# Mutations in a nanobody against arachnid profilin

The target is profilin from Arachnida: MSWQSYVDNQICPNVQCNLAVIANIQDGAVWAKFEKDDRKINPSEMKTIAETITNNPEKFLETGIIIGGEKYICIQADNQLVRGRRGSSALCIVATNTCLLAAATIDGFPPGQLNNVIEKLGDYLRSNNY

The starting nanobody, numbered sequentially along its chain, is: QWQLVESGGGLVQAGGSLRLSCTASGFTVSRNAMAWYRQTAGNEREWVAFIVSLGFLFYAKSVKGRFTISRDNAKNTVYLQMNSLKPEDTAVYYCATGPERPPDVKLLHWGQGTPVTVSS

Folding the sequences together gives this model.
Amino acid sequence: MSWQSYVDNQICPNVQCNLAVIANIQDGAVWAKFEKDDRKINPSEMKTIAETITNNPEKFLETGIIIGGEKYICIQADNQLVRGRRGSSALCIVATNTCLLAAATIDGFPPGQLNNVIEKLGDYLRSNNY
Amino acid sequence: QWQLVESGGGLVQAGGSLRLSCTASGFTVSRNAMAWYRQTAGNEREWVAFIVSLGFLFYAKSVKGRFTISRDNAKNTVYLQMNSLKPEDTAVYYCATGPERPPDVKLLHWGQGTPVTVSS
């Protein structure tokens, strides 16, 4: 079983998303992804997210969050959780000791359902010391 | 001391359904990751479905939407409900368990297997 199985079985079936990613918290290296609607996850975006959430998460409130080539307004940010929105689309990023989990919704998908899926998966990984 | 016993295999026509059971002894299914694997002649064991200790469910692409893994903690049993069966689902089905190490699980304990044949 692989990190791609987490994207395919836990994120995509439960969230109508146009991107999802699991990456290394240390450098943003992508371990698994889902991309739809011409959204492309850029390695430099992921490196920036990994560095910012770890070192200075409040910077997201100033700069926004750039992922999949789109900019999200940051609603909330700390060292473990970043939430953003772009119109009626939502973004949730969770950091654990080992990885980043992120997904962005299509327009109109409930942000609470996105947050619940991504944050519960983060909790599971933390319970296994990841 | 940890033991896993599969049952419920048999011969079924294509399009049919079958429910496999895996009863555990020596440990509890509610606190351990449980997996179903299958093996065809001349091939390595192929992952089918997985339930982690917290209850998240994982399926291989080839069975997703047709197979459902579940558990009954009172009976210490894990099930594989197999619907819309195809001849390519013909295999010996194994239940397995081991420590969770995301993204993987180390499968250290295996049942003896239950054969399933799907006729066309």

All structures and changes in binding described here are computed predictions rather than measurements.

## L54A

Shortening Leu54 in the nanobody's CDR2 to alanine is predicted to be helpful. The leucine rests against profilin's Tyr124, a helix residue, and alanine keeps that contact with only a methyl group. The rest of the leucine therefore seems unnecessary, and removing it may let the loop settle more comfortably beside the ring. This variant becomes the parent, the design on which further mutations are made and judged.

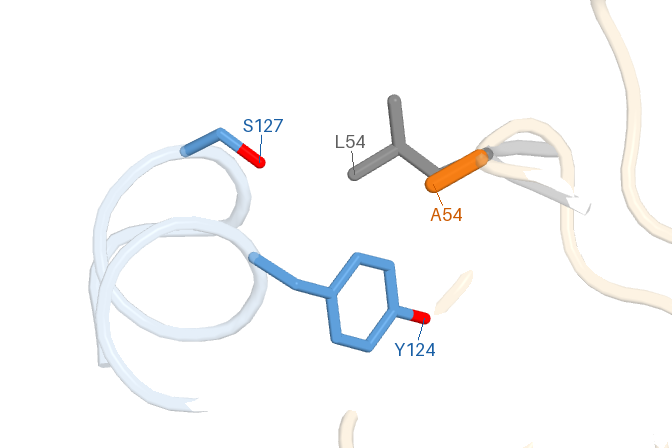
L54A is shown beside profilin's Tyr124 and Ser127, with the old side chain in gray, the new one in orange and target residues in blue. Here and below, any dashes link polar atoms that lie close in one sampled model; the text goes by what most predictions agree on, which may be fewer bonds.

## F56S

With serine in place of Phe56 in CDR2, predicted affinity is far lower. In the parent, the phenyl ring lies against profilin's Gln10, Leu121 and Tyr124, bridging helices from the two ends of the target chain. The variant cannot be placed reliably on the target, so its contacts are unknown. A small, polar serine presumably cannot cover the same surface, and Phe56 stays.

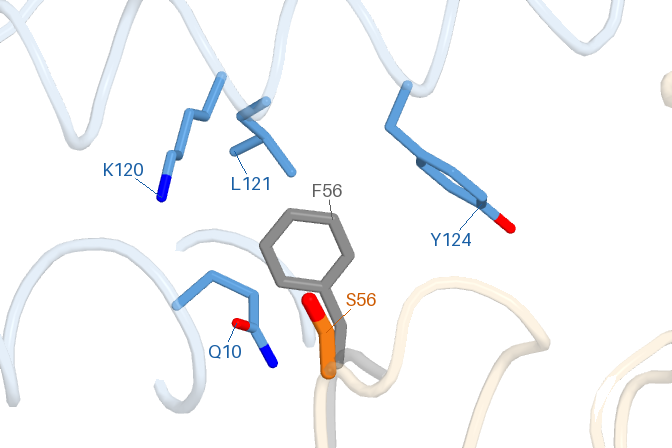
F56S is laid onto the parent's pose, among profilin's Gln10, Lys120, Leu121 and Tyr124.

## F58N

Changing Phe58, also in CDR2, to asparagine is expected to reduce affinity sharply. This ring touches Met1, Ser5, Tyr6, Asn9 and Gln10, along profilin's N-terminus and first helix. With asparagine, no dependable binding arrangement emerges. The likely reason is that a short amide, costly to strip of water, is a poor substitute for a broad nonpolar face. The parent keeps its phenylalanine.

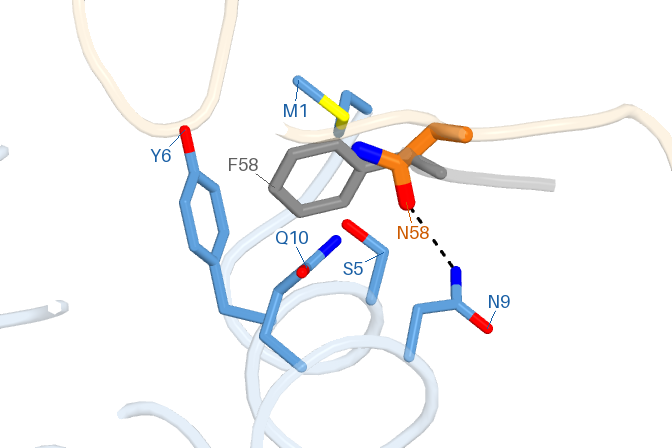
F58N is shown with Met1, Ser5, Tyr6, Asn9 and Gln10 of profilin.

## E100D

Exchanging Glu100 in CDR3 for aspartate is predicted to be harmless, with no clear benefit. Glutamate forms a hydrogen bond to profilin's Tyr124; aspartate, one methylene shorter, keeps the bond and also rests against that residue. Elsewhere, the nanobody's Phe56 gains contact with target Lys120, and its Pro102 with target Tyr124. These additions bring no evident advantage, and the parent retains glutamate.

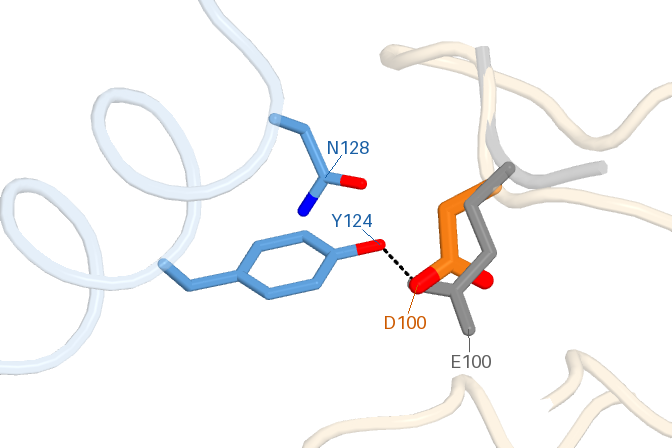
E100D is shown near profilin's Tyr124 and Asn128.

## F56N

Asparagine at CDR2 position 56 is expected to hurt badly. The ring that meets profilin's Gln10, Leu121 and Tyr124 is removed again, and again the modelled complex is too uncertain to interpret. Asparagine is larger than serine but also fails, which suggests that this patch needs a large hydrophobic or aromatic group. The mutation is dropped.

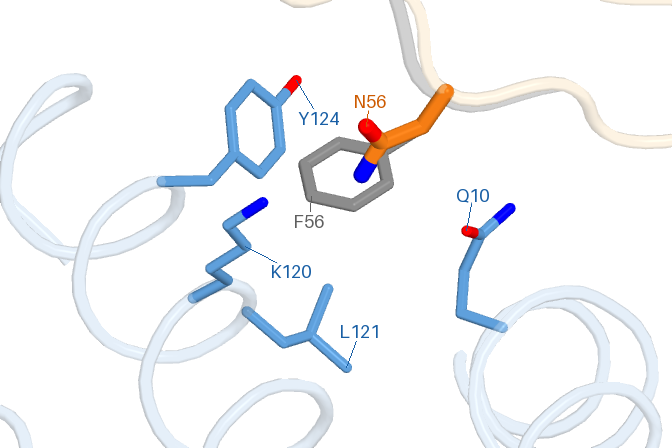
F56N is superimposed on the parent's pose, with profilin's Gln10, Lys120, Leu121 and Tyr124.

## P99R

Predicted affinity is higher when arginine replaces Pro99 in CDR3. Neither residue makes lasting contact with profilin, but the neighbors change: the nanobody's Glu100 now lies against target Tyr124, while its Asp104 loses a hydrogen bond to the backbone of target Met1. Proline restricts the backbone, so its removal may let the loop adopt a more suitable shape, although an effect of the arginine itself cannot be excluded. P99R joins L54A in the parent.

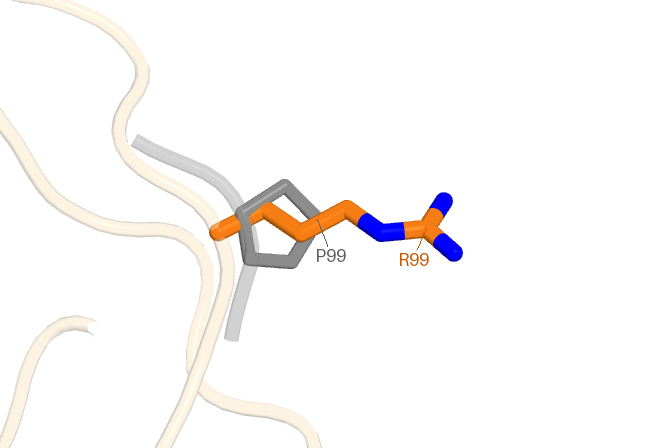
P99R is shown with no profilin residue close enough to be drawn.

## S53T

Threonine in place of Ser53 in CDR2 leaves predicted affinity essentially unchanged. Although the flanking nanobody residues Val52 and Ala54 touch profilin's Tyr124, neither serine nor threonine engages the target consistently. The extra methyl group apparently has little to add or disturb, and serine is kept.

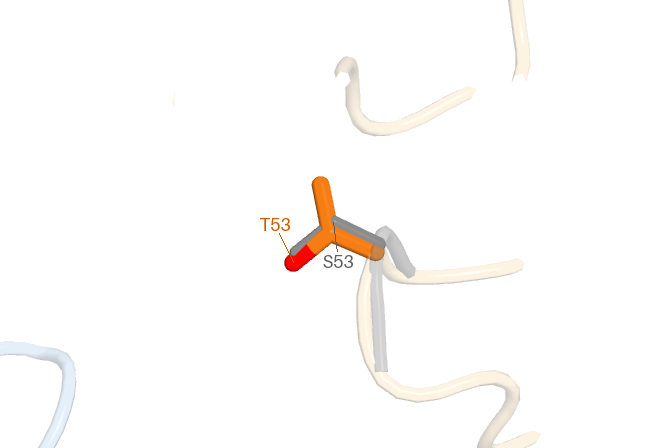
S53T is shown without target residues, as none lies near enough.

## P103Y

Introducing tyrosine for Pro103 in CDR3 is predicted to be very harmful. The proline nestles against profilin's Ser2, Trp3 and Tyr6, and proline rings generally pair well with aromatic side chains. The variant has no trustworthy placement on the target. Tyrosine may be too bulky for the space, and it also gives up proline's restraint on the loop. The parent is unchanged.

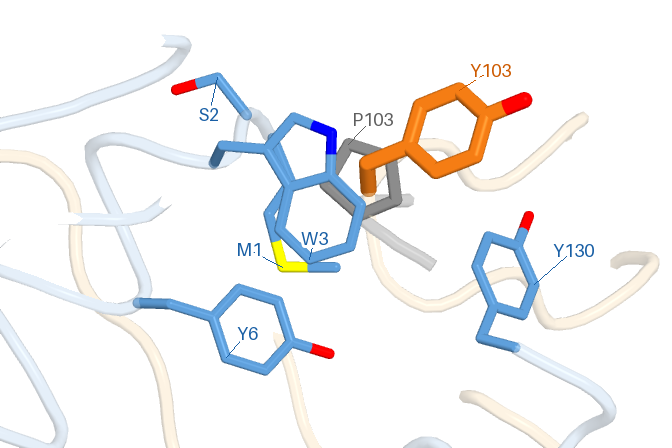
P103Y is shown among profilin's Met1, Ser2, Trp3, Tyr6 and Tyr130.

## L107I

Converting Leu107 in CDR3 to its isomer isoleucine is expected to enhance affinity. Neither side chain has a persistent contact with profilin, so the contacts do not explain the gain. One possibility is that branching nearer the backbone steadies the base of the loop. The mutation is carried forward, making the parent L54A+P99R+L107I.

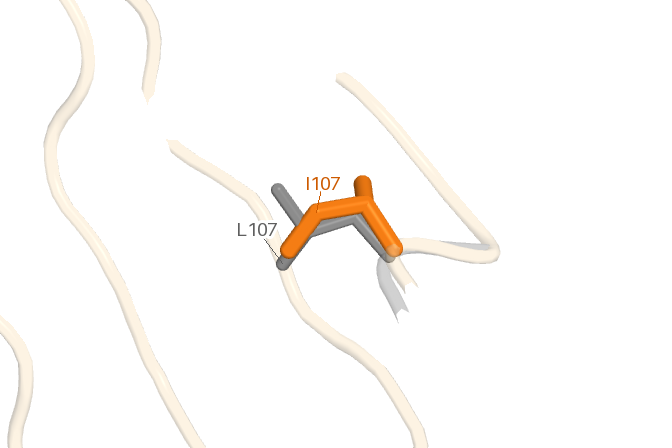
L107I is shown with no target residue within drawing range.

## V105Y

Predicted affinity falls steeply when Val105 in CDR3 becomes tyrosine. Valine only grazes profilin's Met1, and tyrosine makes no consistent target contact. Losing so slight a touch hardly accounts for the result; the compact valine may instead support a loop shape that a large ring disrupts. Valine remains.

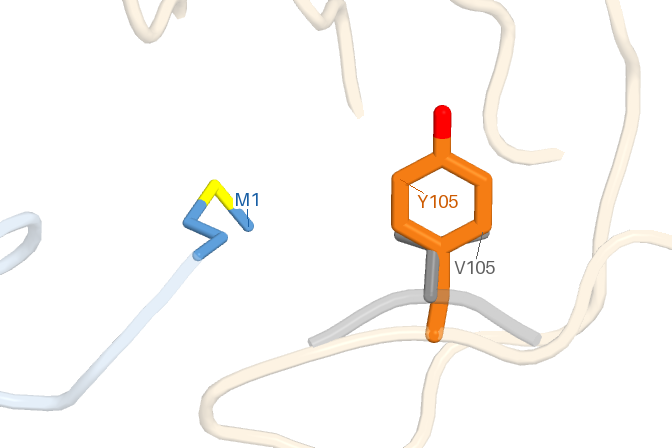
V105Y is shown with profilin's Met1.

## D104W

Tryptophan in place of Asp104 in CDR3 is expected to hurt. Aspartate sits against profilin's Met1, whereas the much larger indole only brushes it. The nanobody's Glu100 gains a hydrogen bond to target Asn128, but this evidently does not compensate. A small polar residue seems to fit better beside the target's N-terminus, and Asp104 is retained.

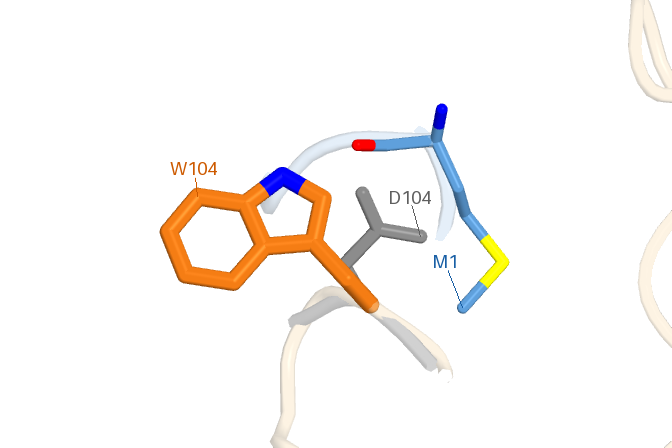
D104W is shown next to Met1 of profilin.

## Y59M

Replacing Tyr59 in CDR2 with methionine is predicted to be harmful. The backbone at this position forms a hydrogen bond to profilin's Asn9 with either side chain, and the nanobody's Glu100 again gains a bond to target Asn128. The contacts thus leave the loss unexplained. The tyrosine ring may help brace the strand that carries the neighboring Phe58, and it stays in the parent.

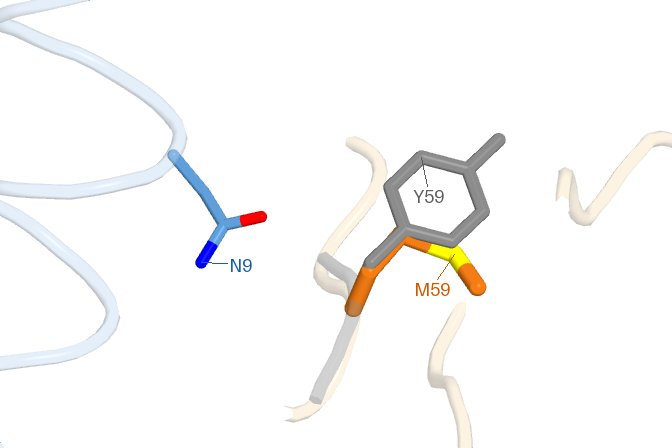
Y59M is shown beside profilin's Asn9.

## E100L

With leucine at CDR3 position 100, predicted affinity is much lower. Leucine touches profilin's Tyr124 and Asn128, but its side chain cannot make glutamate's hydrogen bond to Tyr124. The nanobody's Pro102 also trades contact with target Asn128 for contact with Trp3. Since aspartate keeps the bond and is tolerated, loss of the carboxylate is the likely cause. The variant is set aside.

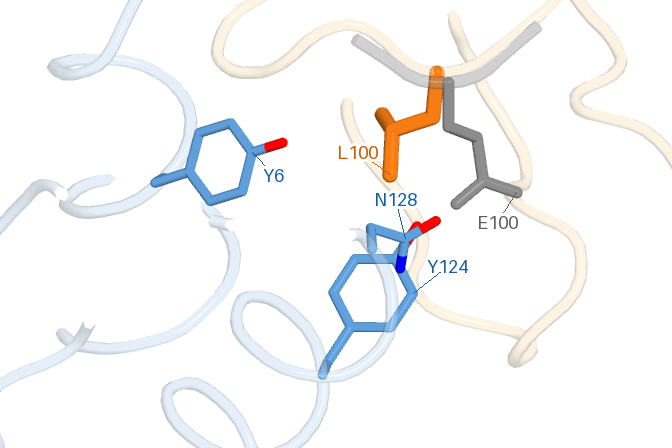
E100L is shown with profilin's Tyr6, Tyr124 and Asn128.

## P103S

Serine at CDR3 position 103 is expected to reduce affinity greatly. The proline ring that meets profilin's Ser2, Trp3 and Tyr6 is gone, and no reliable complex is obtained. Because a small residue fails as well as a large one, crowding alone cannot explain this position. Proline's particular shape, its rigidity or both probably matter, and it is kept.

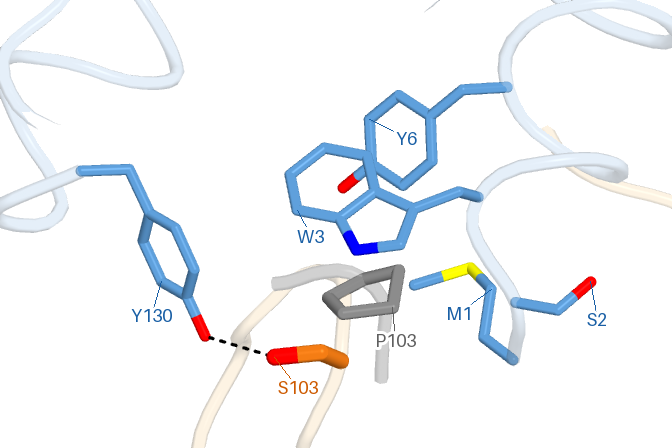
P103S is shown with Met1, Ser2, Trp3, Tyr6 and Tyr130 of the target.

## E100D on L54A+P99R+L107I

Aspartate at position 100, now in a CDR3 carrying Arg99 and Ile107, is again predicted to be neutral. Both acidic residues form a hydrogen bond to profilin's Tyr124 and lie against it. The same result in two backgrounds suggests that the carboxylate matters more than the length of its tether. The parent keeps Glu100.

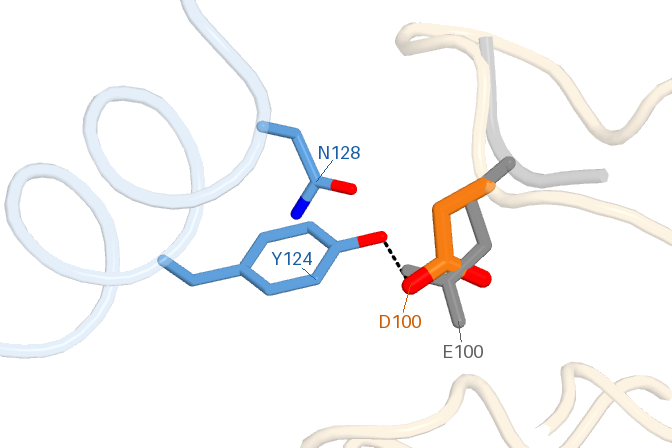
E100D is shown in the later parent, near profilin's Tyr124 and Asn128.

## L54A+P99R+L107I and what profilin asks of a binder

The best design of the series combines L54A+P99R+L107I, and its predicted binding is far better than that of the start. Its sequence is: QWQLVESGGGLVQAGGSLRLSCTASGFTVSRNAMAWYRQTAGNEREWVAFIVSAGFLFYAKSVKGRFTISRDNAKNTVYLQMNSLKPEDTAVYYCATGRERPPDVKILHWGQGTPVTVSS

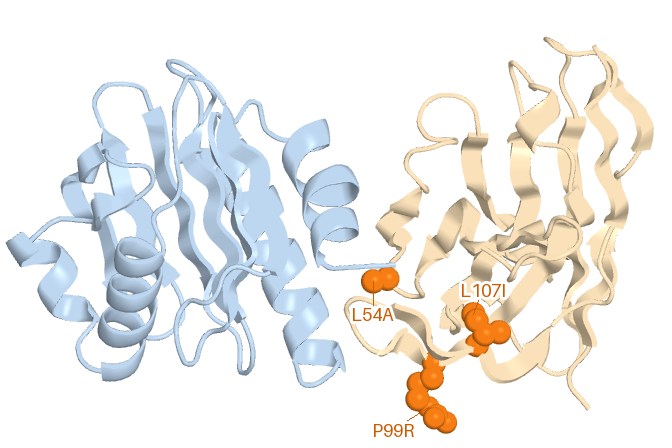
The whole final complex is shown with profilin in pale blue, the nanobody in pale orange and the side chains changed by L54A+P99R+L107I as orange spheres.

The predictions favor a binder that covers profilin's N-terminus and its two terminal helices with rings. In CDR2, Phe56 spans target Gln10, Leu121 and Tyr124, while Phe58 lies along the first helix; both positions appear to need a large nonpolar face. In CDR3, Pro103 fits against target Ser2, Trp3 and Tyr6, and position 100 is best served by glutamate or aspartate bonded to target Tyr124. At position 54, beside that same tyrosine, alanine is preferred to leucine.

Other modelled contacts complete the interface, though their importance is not isolated here. The nanobody's Trp47 and Phe50 meet target Met1, and its Pro102 meets target Leu125, Asn128 and Tyr130. The backbones of its Leu57 and Tyr59 bond to target Gln10 and Asn9, respectively, and its Lys64 bonds to the backbone of target Asp8.

Away from direct contact, the predictions favor Arg99 and Ile107, possibly through the shape of CDR3. They disfavor small polar residues at 56 and 58, leucine at 100, replacement of Pro103, bulky aromatics at 104 and 105, and methionine at 59. Extra contacts alone are a poor guide, since several variants gain them without any rise in predicted affinity.